Designing a nanobody against a histidine phosphatase family protein

The target is a histidine phosphatase family protein from the Terrabacteria group.

Target sequence: MLNLMVMRHGKSDWDAESSDDHSRPLNTRGKQSAERMGVVLRELGLIPELVVSSTALRARSTAELARISGGWDSRLVLDEDLYGASVRETLAVAAHHGGSASRIMLVGHQPTWGMVIAHLTGSHAEMRTATVADIEVHAESWDDVGQSRGALVSLLQARTFMHGTE

Starting nanobody, numbered sequentially along the chain: QVQLQESGGGLVQAGGSLRLSCAASGSTSSILRIGWYRQAPGKEREFVAGIIDFDDLEYADSVKGRFTISRDNDTVYLQMNSLKPEDTAVYYCAAVAFLPGNRYSSEVYWGQGTQVTVSS

In silico complex, binder last:
């Protein structure tokens, strides 16, 4: 059994640089929610062994802030294939990096994150910014994740944990 | 490539409403964000409202509560209520999209603009 976690990057604004979407940064709320979710995942015992993030600045900042704020000892790897990825490409990234890890997290983008959950589990999940989904994949190896099914174990929306942190 | 066609502009009295449409065509699956800018005579083009990161809505402070952006497939709408003379401008649809065959580079695509005139 393997746990595939998917996290959508935190909130950003429109007024980043005009044509350079890849460099568009998190806004203040996006940073706060990433930090909060880092702590939440530690408290719940859901720290991944490996984080693979899209190279987009908003995604890697989310991953970095969560890891630092939560005190995670996870490896962090960037993979450009997660930026604008299909479901198939996303699962291929998991297969490429997963190795011997039993729990990994991918940090990336909608609509793909919702589609990955639907593909693996049949569930509709509202993947708002900074949401983390934990999927139990019924496979023995990450190499098989593309042909496997799973169960949605948790859907953790940042807004649930942001109350009182303003 | 992405092509954007605006419609719905016109003349309206203060307090009135208009609904702008932006029909996107071409490589629409490559669109990363899409929205509206406006430019009044003698002023810089300014952001009005946009859809970013698939489903996040953003509004300029000057239009919050009066304007609503929405999307139905490849058409983006801007519902403009409680219009004021200061809303008079050419409204442009704009999209940021990947360049063909290049997931690392993107460009801004603009419509030709539609005139909105709010009389006092």

Every structure and outcome here is a computed prediction, not a laboratory measurement.

Round 1. Problem: Does mutating the binder's serine 106 to arginine, in CDR3, give a stronger predicted binder?

Solution: No, it is predicted to be far weaker, so the starting sequence remains the working design. Ser106 hydrogen bonds to the backbone of target Ser19. With arginine there, the binder cannot be placed reliably on the target. A small hydroxyl side chain can sit close against a backbone, and arginine may simply be too long.

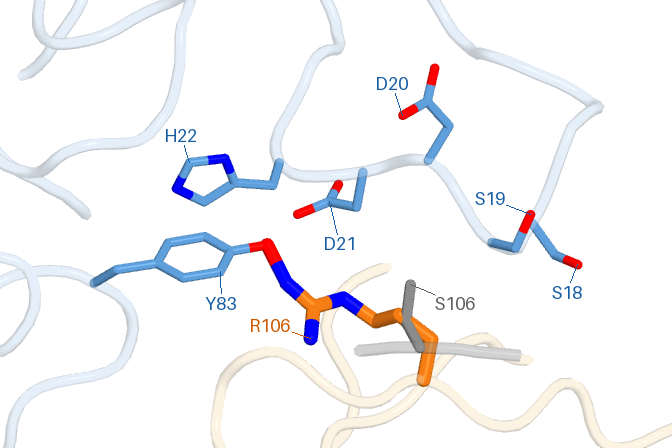
Serine 106 to arginine near target Ser19, Asp20 and Asp21, with the old side chain gray, the new one orange and target residues blue. The close-ups each come from a single predicted structure, whose polar contacts are dashed; the discussion ignores those that don't recur across predictions.

Round 2. Problem: Weaker or stronger in the prediction: the binder with isoleucine 34 to leucine, in CDR1?

Solution: Weaker, and the mutation is dropped. Either side chain only grazes target Trp14, but contacts shift elsewhere. Binder Ile52 leaves target Asp13, while binder Asp53 trades its backbone hydrogen bond to target Arg8 for a salt bridge and stops packing on His9. The different branching of leucine may disturb how the nearby loops are supported.

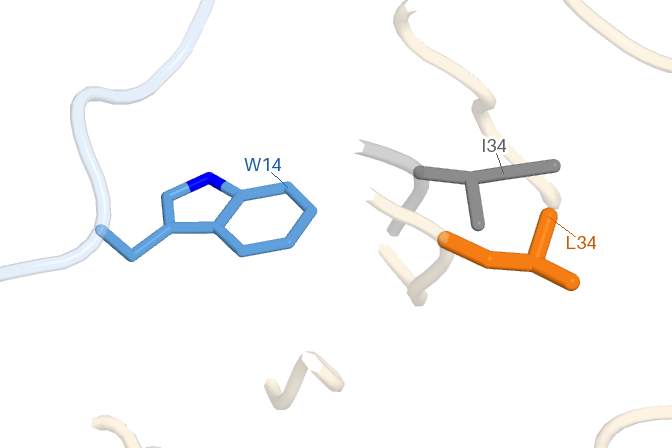
Isoleucine 34 to leucine beside target Trp14.

Round 3. Problem: Do arginine 33 to lysine in CDR1 and phenylalanine 98 to isoleucine in CDR3 together cost us any predicted binding?

Solution: No, predicted binding holds about level, and neither is carried forward. Binder Arg33 packs on target Trp14, hydrogen bonds to the Ser18 backbone and forms a salt bridge with Asp21, though it lies near the like-charged Arg24. Lysine keeps the Trp14 packing and bonds to the Asp15 backbone instead. Ile98 loses the contact that phenylalanine makes with target Tyr83, but binder Tyr104 picks it up, which may compensate. The two mutations cannot be judged separately.

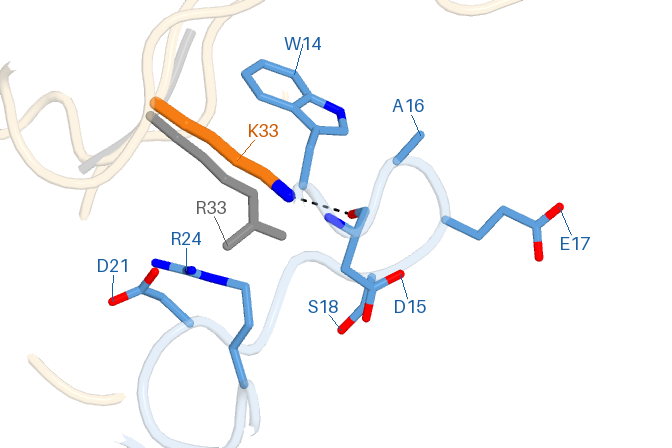
Arginine 33 to lysine near target Trp14, Asp15, Ser18, Asp21 and Arg24.

Round 4. Problem: How does arginine 103 to glutamate, in CDR3, alter the binder's modelled recognition of the target?

Solution: Modelled recognition is essentially unchanged, and the working design keeps arginine. Arg103 hydrogen bonds to the backbone of target Asp81, Tyr83 and Gly84 and forms a salt bridge with Glu89. Glutamate gives all this up and merely brushes Tyr83, while binder Ser106 gains a backbone hydrogen bond with target Ser19. Such a well-connected residue looks important, yet its contacts appear dispensable.

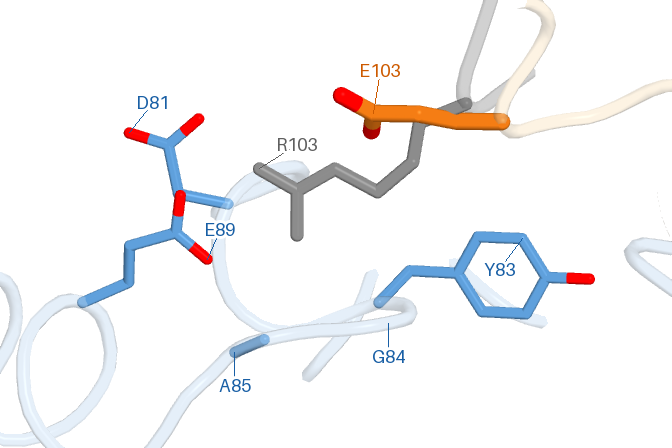
Arginine 103 to glutamate near target Asp81, Tyr83, Gly84 and Glu89.

Round 5. Problem: Identify the impact of isoleucine 52 to valine, in CDR2, on predicted binding strength.

Solution: Predicted strength is about the same, so isoleucine stays. Ile52 packs on target Asp13 and Trp14, whereas the shorter valine reaches only Trp14. Keeping a hydrophobic side chain against the tryptophan seems to be enough.

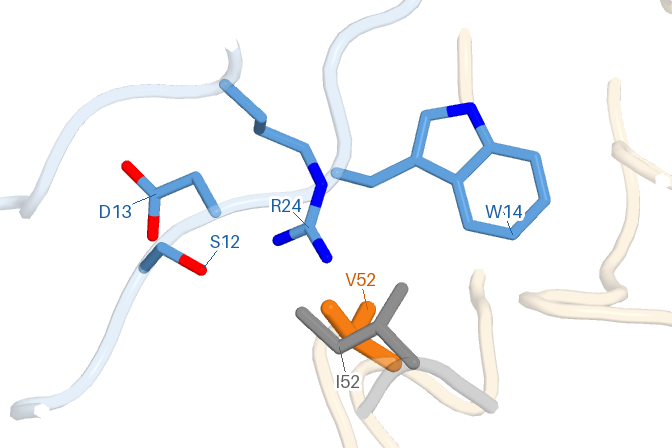
Isoleucine 52 to valine near target Asp13 and Trp14.

Round 6. Problem: Is the variant with isoleucine 51 to valine, in CDR2, predicted to be a stronger binder?

Solution: No, it is expected to bind about as well, and it is not adopted. Both residues make only glancing contact with target Trp14. Valine preserves the branched, hydrophobic character of a position that probably serves the nanobody's own fold.

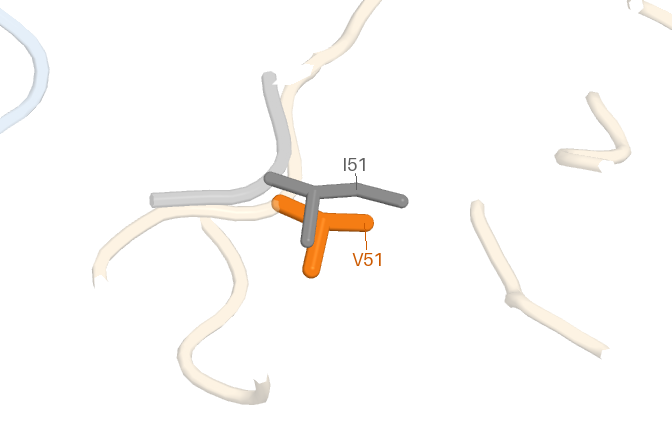
Isoleucine 51 to valine, with no target residue close enough to be drawn.

Round 7. Problem: Is predicted binding weaker or stronger with tyrosine 104 to arginine, in CDR3?

Solution: Stronger, and this variant becomes the working design. Tyr104 packs on target His22 and Glu80, while arginine only lightly touches Thr55 and Glu80. Those sparse contacts do not explain the gain, although a positive charge plausibly suits the acidic neighbourhood of Glu80.

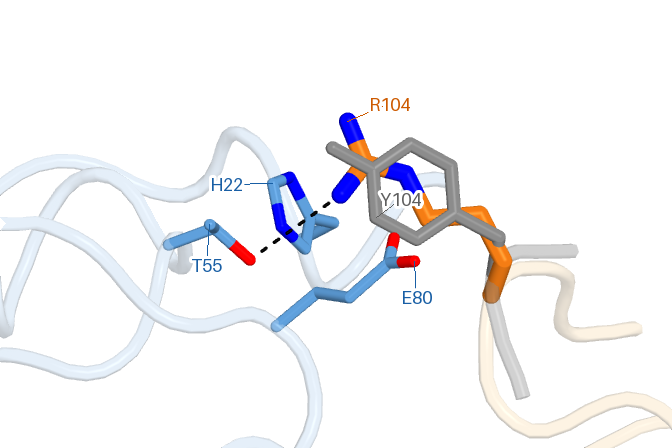
Tyrosine 104 to arginine near target His22, Thr55 and Glu80.

Round 8. Problem: Does aspartate 53 to leucine, in CDR2, cost us anything in predicted binding?

Solution: Yes, the predicted loss is large, and aspartate stays. Binder Asp53 forms salt bridges with target Arg24 and Arg58, hydrogen bonds to Ser12, packs on His9 and makes a backbone hydrogen bond to Arg8. With leucine, no dependable complex emerges. Although target Asp21 is nearby, this pocket is rich in arginine and probably needs a negative partner.

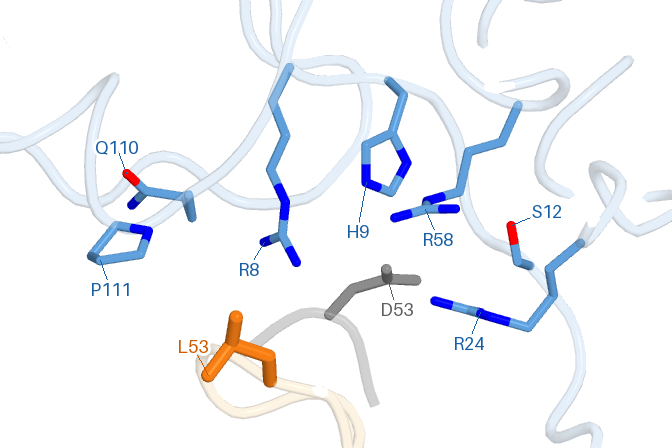
Aspartate 53 to leucine among target Arg8, His9, Ser12, Arg24 and Arg58.

Round 9. Problem: How does aspartate 56 to alanine, in CDR2, change predicted recognition of the target?

Solution: Predicted recognition worsens, so the mutation is set aside. Asp56 skims target Arg8, Lys11 and Thr129, and alanine retains only a faint contact with Lys11. The salt bridge between binder Arg33 and target Asp21 also goes, as does packing on target Asp13. An acid near arginine and lysine may help through attraction even without close contact.

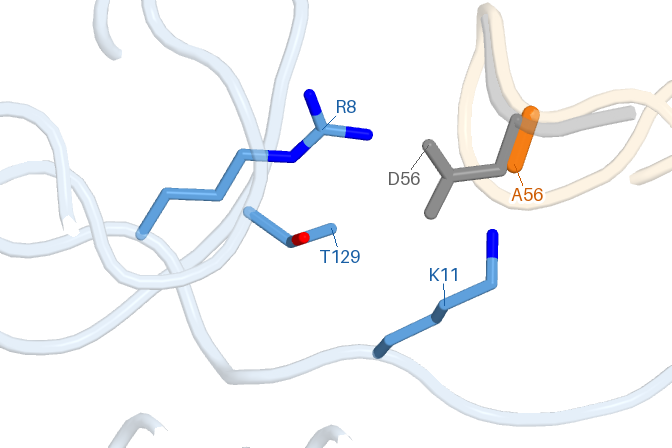
Aspartate 56 to alanine near target Arg8, Lys11 and Thr129.

Round 10. Problem: Identify the effect of glycine 35 to tryptophan, in CDR1, on the binder's computed binding strength.

Solution: Computed strength decreases, and glycine is retained. Gly35 lies just within reach of target Trp14, whereas the new tryptophan grazes Ala16. Binder Tyr37 loses its hydrogen bond to Trp14, and binder Glu58 stops packing on Asp13 and Trp14. Having no side chain, glycine probably leaves room for the target's tryptophan to settle.

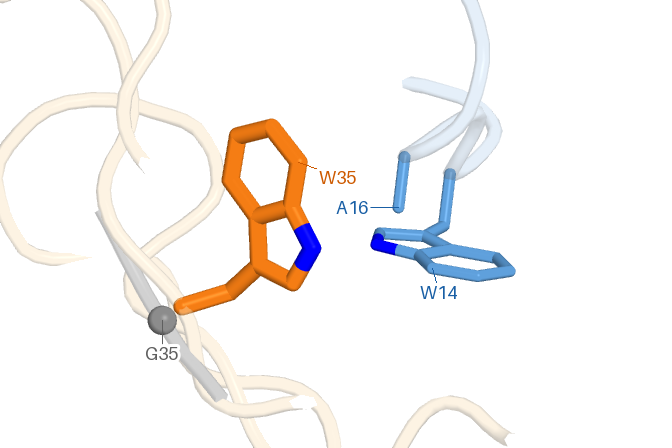
Glycine 35 to tryptophan near target Trp14 and Ala16.

Round 11. Problem: Does valine 108 to glutamine, in CDR3, make a stronger binder in the prediction?

Solution: Yes, it is predicted to be stronger, and Gln108 joins Arg104 in the working design. Valine packs on target Ser19, which glutamine hardly reaches. Elsewhere, binder Arg33 loses both its salt bridge with target Asp21 and its unfavorable closeness to Arg24. The contacts offer no clear explanation, though a polar residue may suit the edge of this polar target loop.

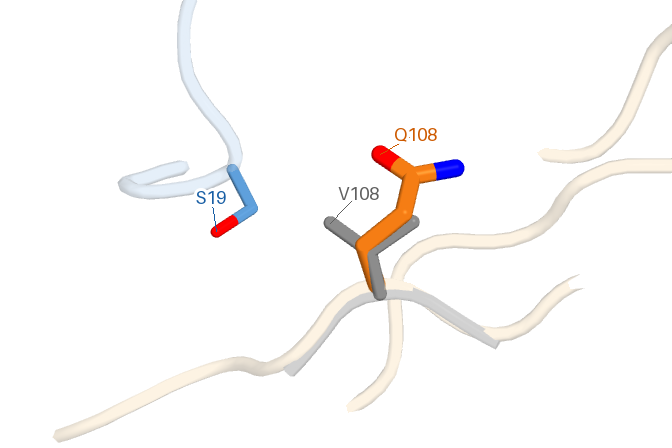
Valine 108 to glutamine beside target Ser19.

Round 12. Problem: Weaker or stronger, as modelled: the binder with glutamate 58 to lysine in CDR2 and phenylalanine 98 to tyrosine in CDR3?

Solution: Stronger, and both mutations enter the working design. Binder Glu58 packs on target Asp13 and Trp14 but puts a negative charge beside Asp13. Lysine keeps the packing and turns that repulsion into a salt bridge, despite approaching target Lys11. Its hydrogen bond goes to the backbone of Ser12 instead of Trp14. Tyr98 still packs on target Tyr83 but no longer on Gly84, and binder Arg104 now packs on and hydrogen bonds to target His22. The charge reversal is an appealing explanation, but neither mutation is tested alone.

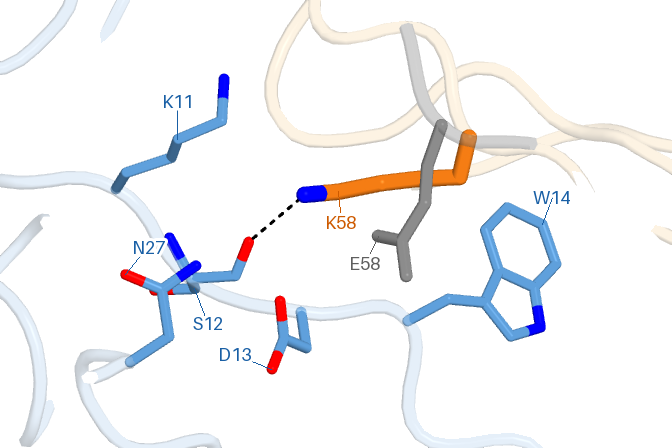
Glutamate 58 to lysine near target Lys11, Ser12, Asp13 and Trp14.

Round 13. Problem: Is there a predicted cost in binding for aspartate 53 to serine, in CDR2?

Solution: Yes, much of the predicted binding is lost, and the working design stands. Serine makes only marginal contact with target Arg8 and Gln110, and the salt bridges to Arg24 and Arg58 disappear. Together with the leucine result, this suggests that polarity alone cannot stand in for the negative charge.

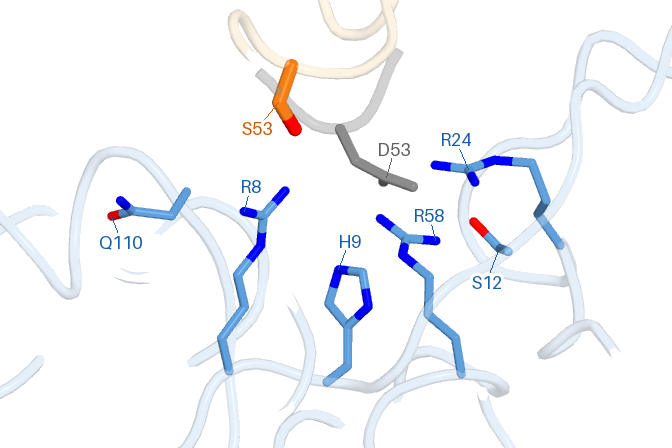
Aspartate 53 to serine near target Arg8, Arg24, Arg58 and Gln110.

Round 14. Problem: How does isoleucine 51 to arginine, in CDR2, affect modelled recognition of the target?

Solution: Modelled recognition worsens sharply, so isoleucine stays. Both side chains scarcely meet target Trp14, and binder Asp53 even regains a hydrogen bond to target Ser12, so the contacts do not account for the drop. Since valine is tolerated, the position may need a hydrophobic residue to brace CDR2.

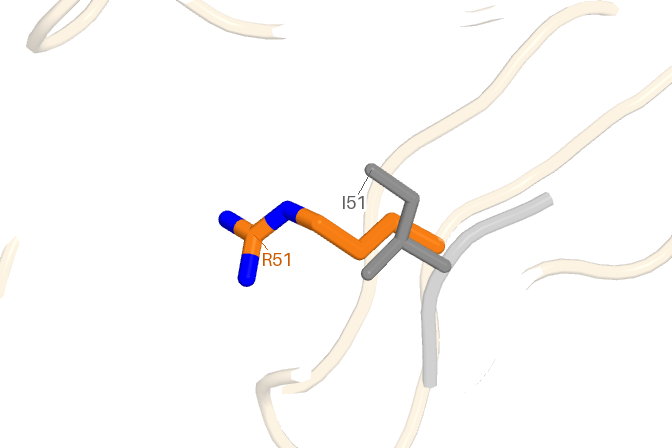
Isoleucine 51 to arginine, with no target residue near enough to be shown.

Round 15. Problem: Identify the combined impact of aspartate 53 to asparagine and aspartate 55 to threonine, both in CDR2, on predicted binding strength.

Solution: Predicted strength falls steeply, and both aspartates are kept. Binder Asp53 pairs with target Arg24 and Arg58, and Asp55 pairs with Arg8. With both charges removed, the model finds no convincing way to seat the binder. Asparagine has nearly the shape of aspartate, which again points toward charge, but the share due to each mutation is unknown.

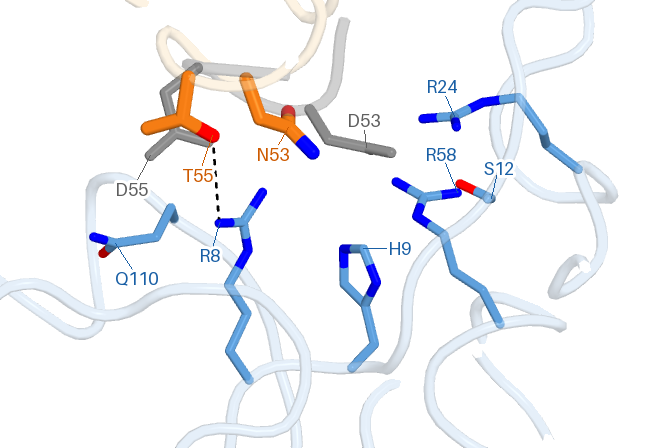
Aspartate 53 to asparagine and aspartate 55 to threonine near target Arg8, Arg24 and Arg58.

Round 16. Problem: Is the variant with glycine 35 to phenylalanine in CDR1 and arginine 104 to serine in CDR3 a stronger predicted binder?

Solution: No, it is predicted to be much weaker, and both are discarded. Phe35 packs on target Trp14, but binder Tyr37 loses its packing and hydrogen bond there, echoing the disruption seen with tryptophan at 35. In the working design, Arg104 hydrogen bonds to target His22 and forms a salt bridge with Glu80, while serine only brushes them. Either mutation, or both, could be responsible.

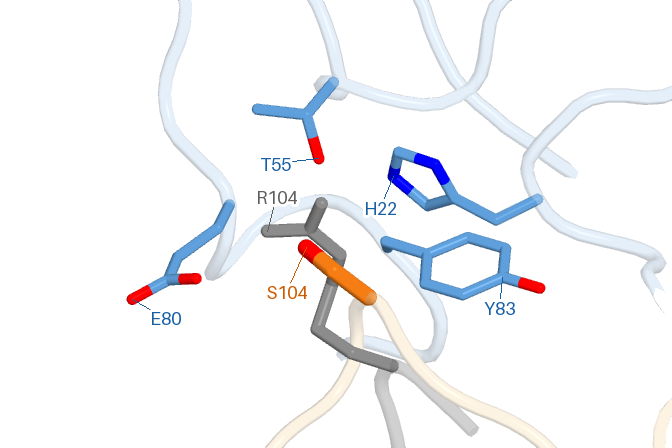
Arginine 104 to serine near target His22, Thr55, Glu80 and Tyr83.

Round 17. Problem: Weaker or stronger in predicted binding: phenylalanine 54 to leucine, in CDR2?

Solution: Weaker by a wide margin, so phenylalanine stays. Both residues pack on target Gln110 and Pro111, so the contact partners alone do not explain the loss. A flat aromatic ring may cover the proline and glutamine better than a branched chain can.

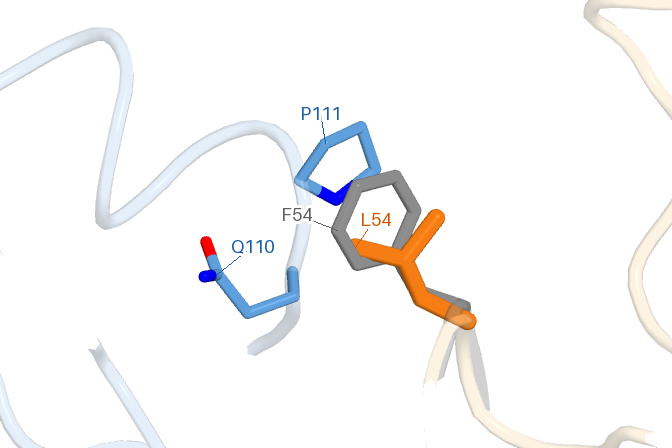
Phenylalanine 54 to leucine against target Gln110 and Pro111.

The best design overall is the working design from round 12, carrying glutamate 58 to lysine, phenylalanine 98 to tyrosine, tyrosine 104 to arginine and valine 108 to glutamine. Its interface is confidently modelled, and it is predicted to bind far better than the starting nanobody.

Final sequence: QVQLQESGGGLVQAGGSLRLSCAASGSTSSILRIGWYRQAPGKEREFVAGIIDFDDLKYADSVKGRFTISRDNDTVYLQMNSLKPEDTAVYYCAAVAYLPGNRRSSEQYWGQGTQVTVSS

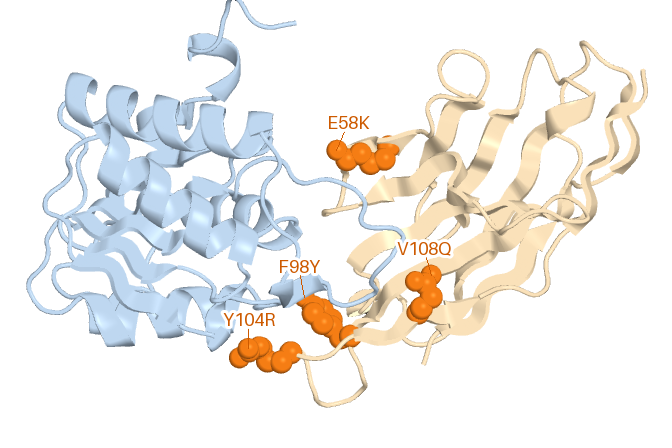
The whole final complex, with the target pale blue, the binder pale orange and the side chains that differ from the start as orange spheres.

Above all, the predictions favor an acidic CDR2 facing the target's basic pocket. Binder Asp53 pairs with target Arg24 and Arg58, and Asp56 pairs with Lys11 in the final model. Asp55 pairs with Arg8, although its role is never isolated. Among these acids, position 54 prefers phenylalanine against target Gln110 and Pro111.

Around target Trp14, the predictions favor the packing of binder Arg33, Tyr37, Phe47 and Ile52, with glycine at 35 to leave room. They also favor arginine at 104 near target Glu80 and His22, serine at 106 and glutamine at 108. Lysine at 58, facing target Asp13, and tyrosine at 98, on target Tyr83, are supported as a pair. Position 103 tolerates a charge reversal, and either 51 or 52 accepts valine.

The changes to avoid, according to the predictions, are removing the charge at 53 or 56, adding a large ring at 35, placing arginine at 51 or 106, and substituting leucine at 34 or 54.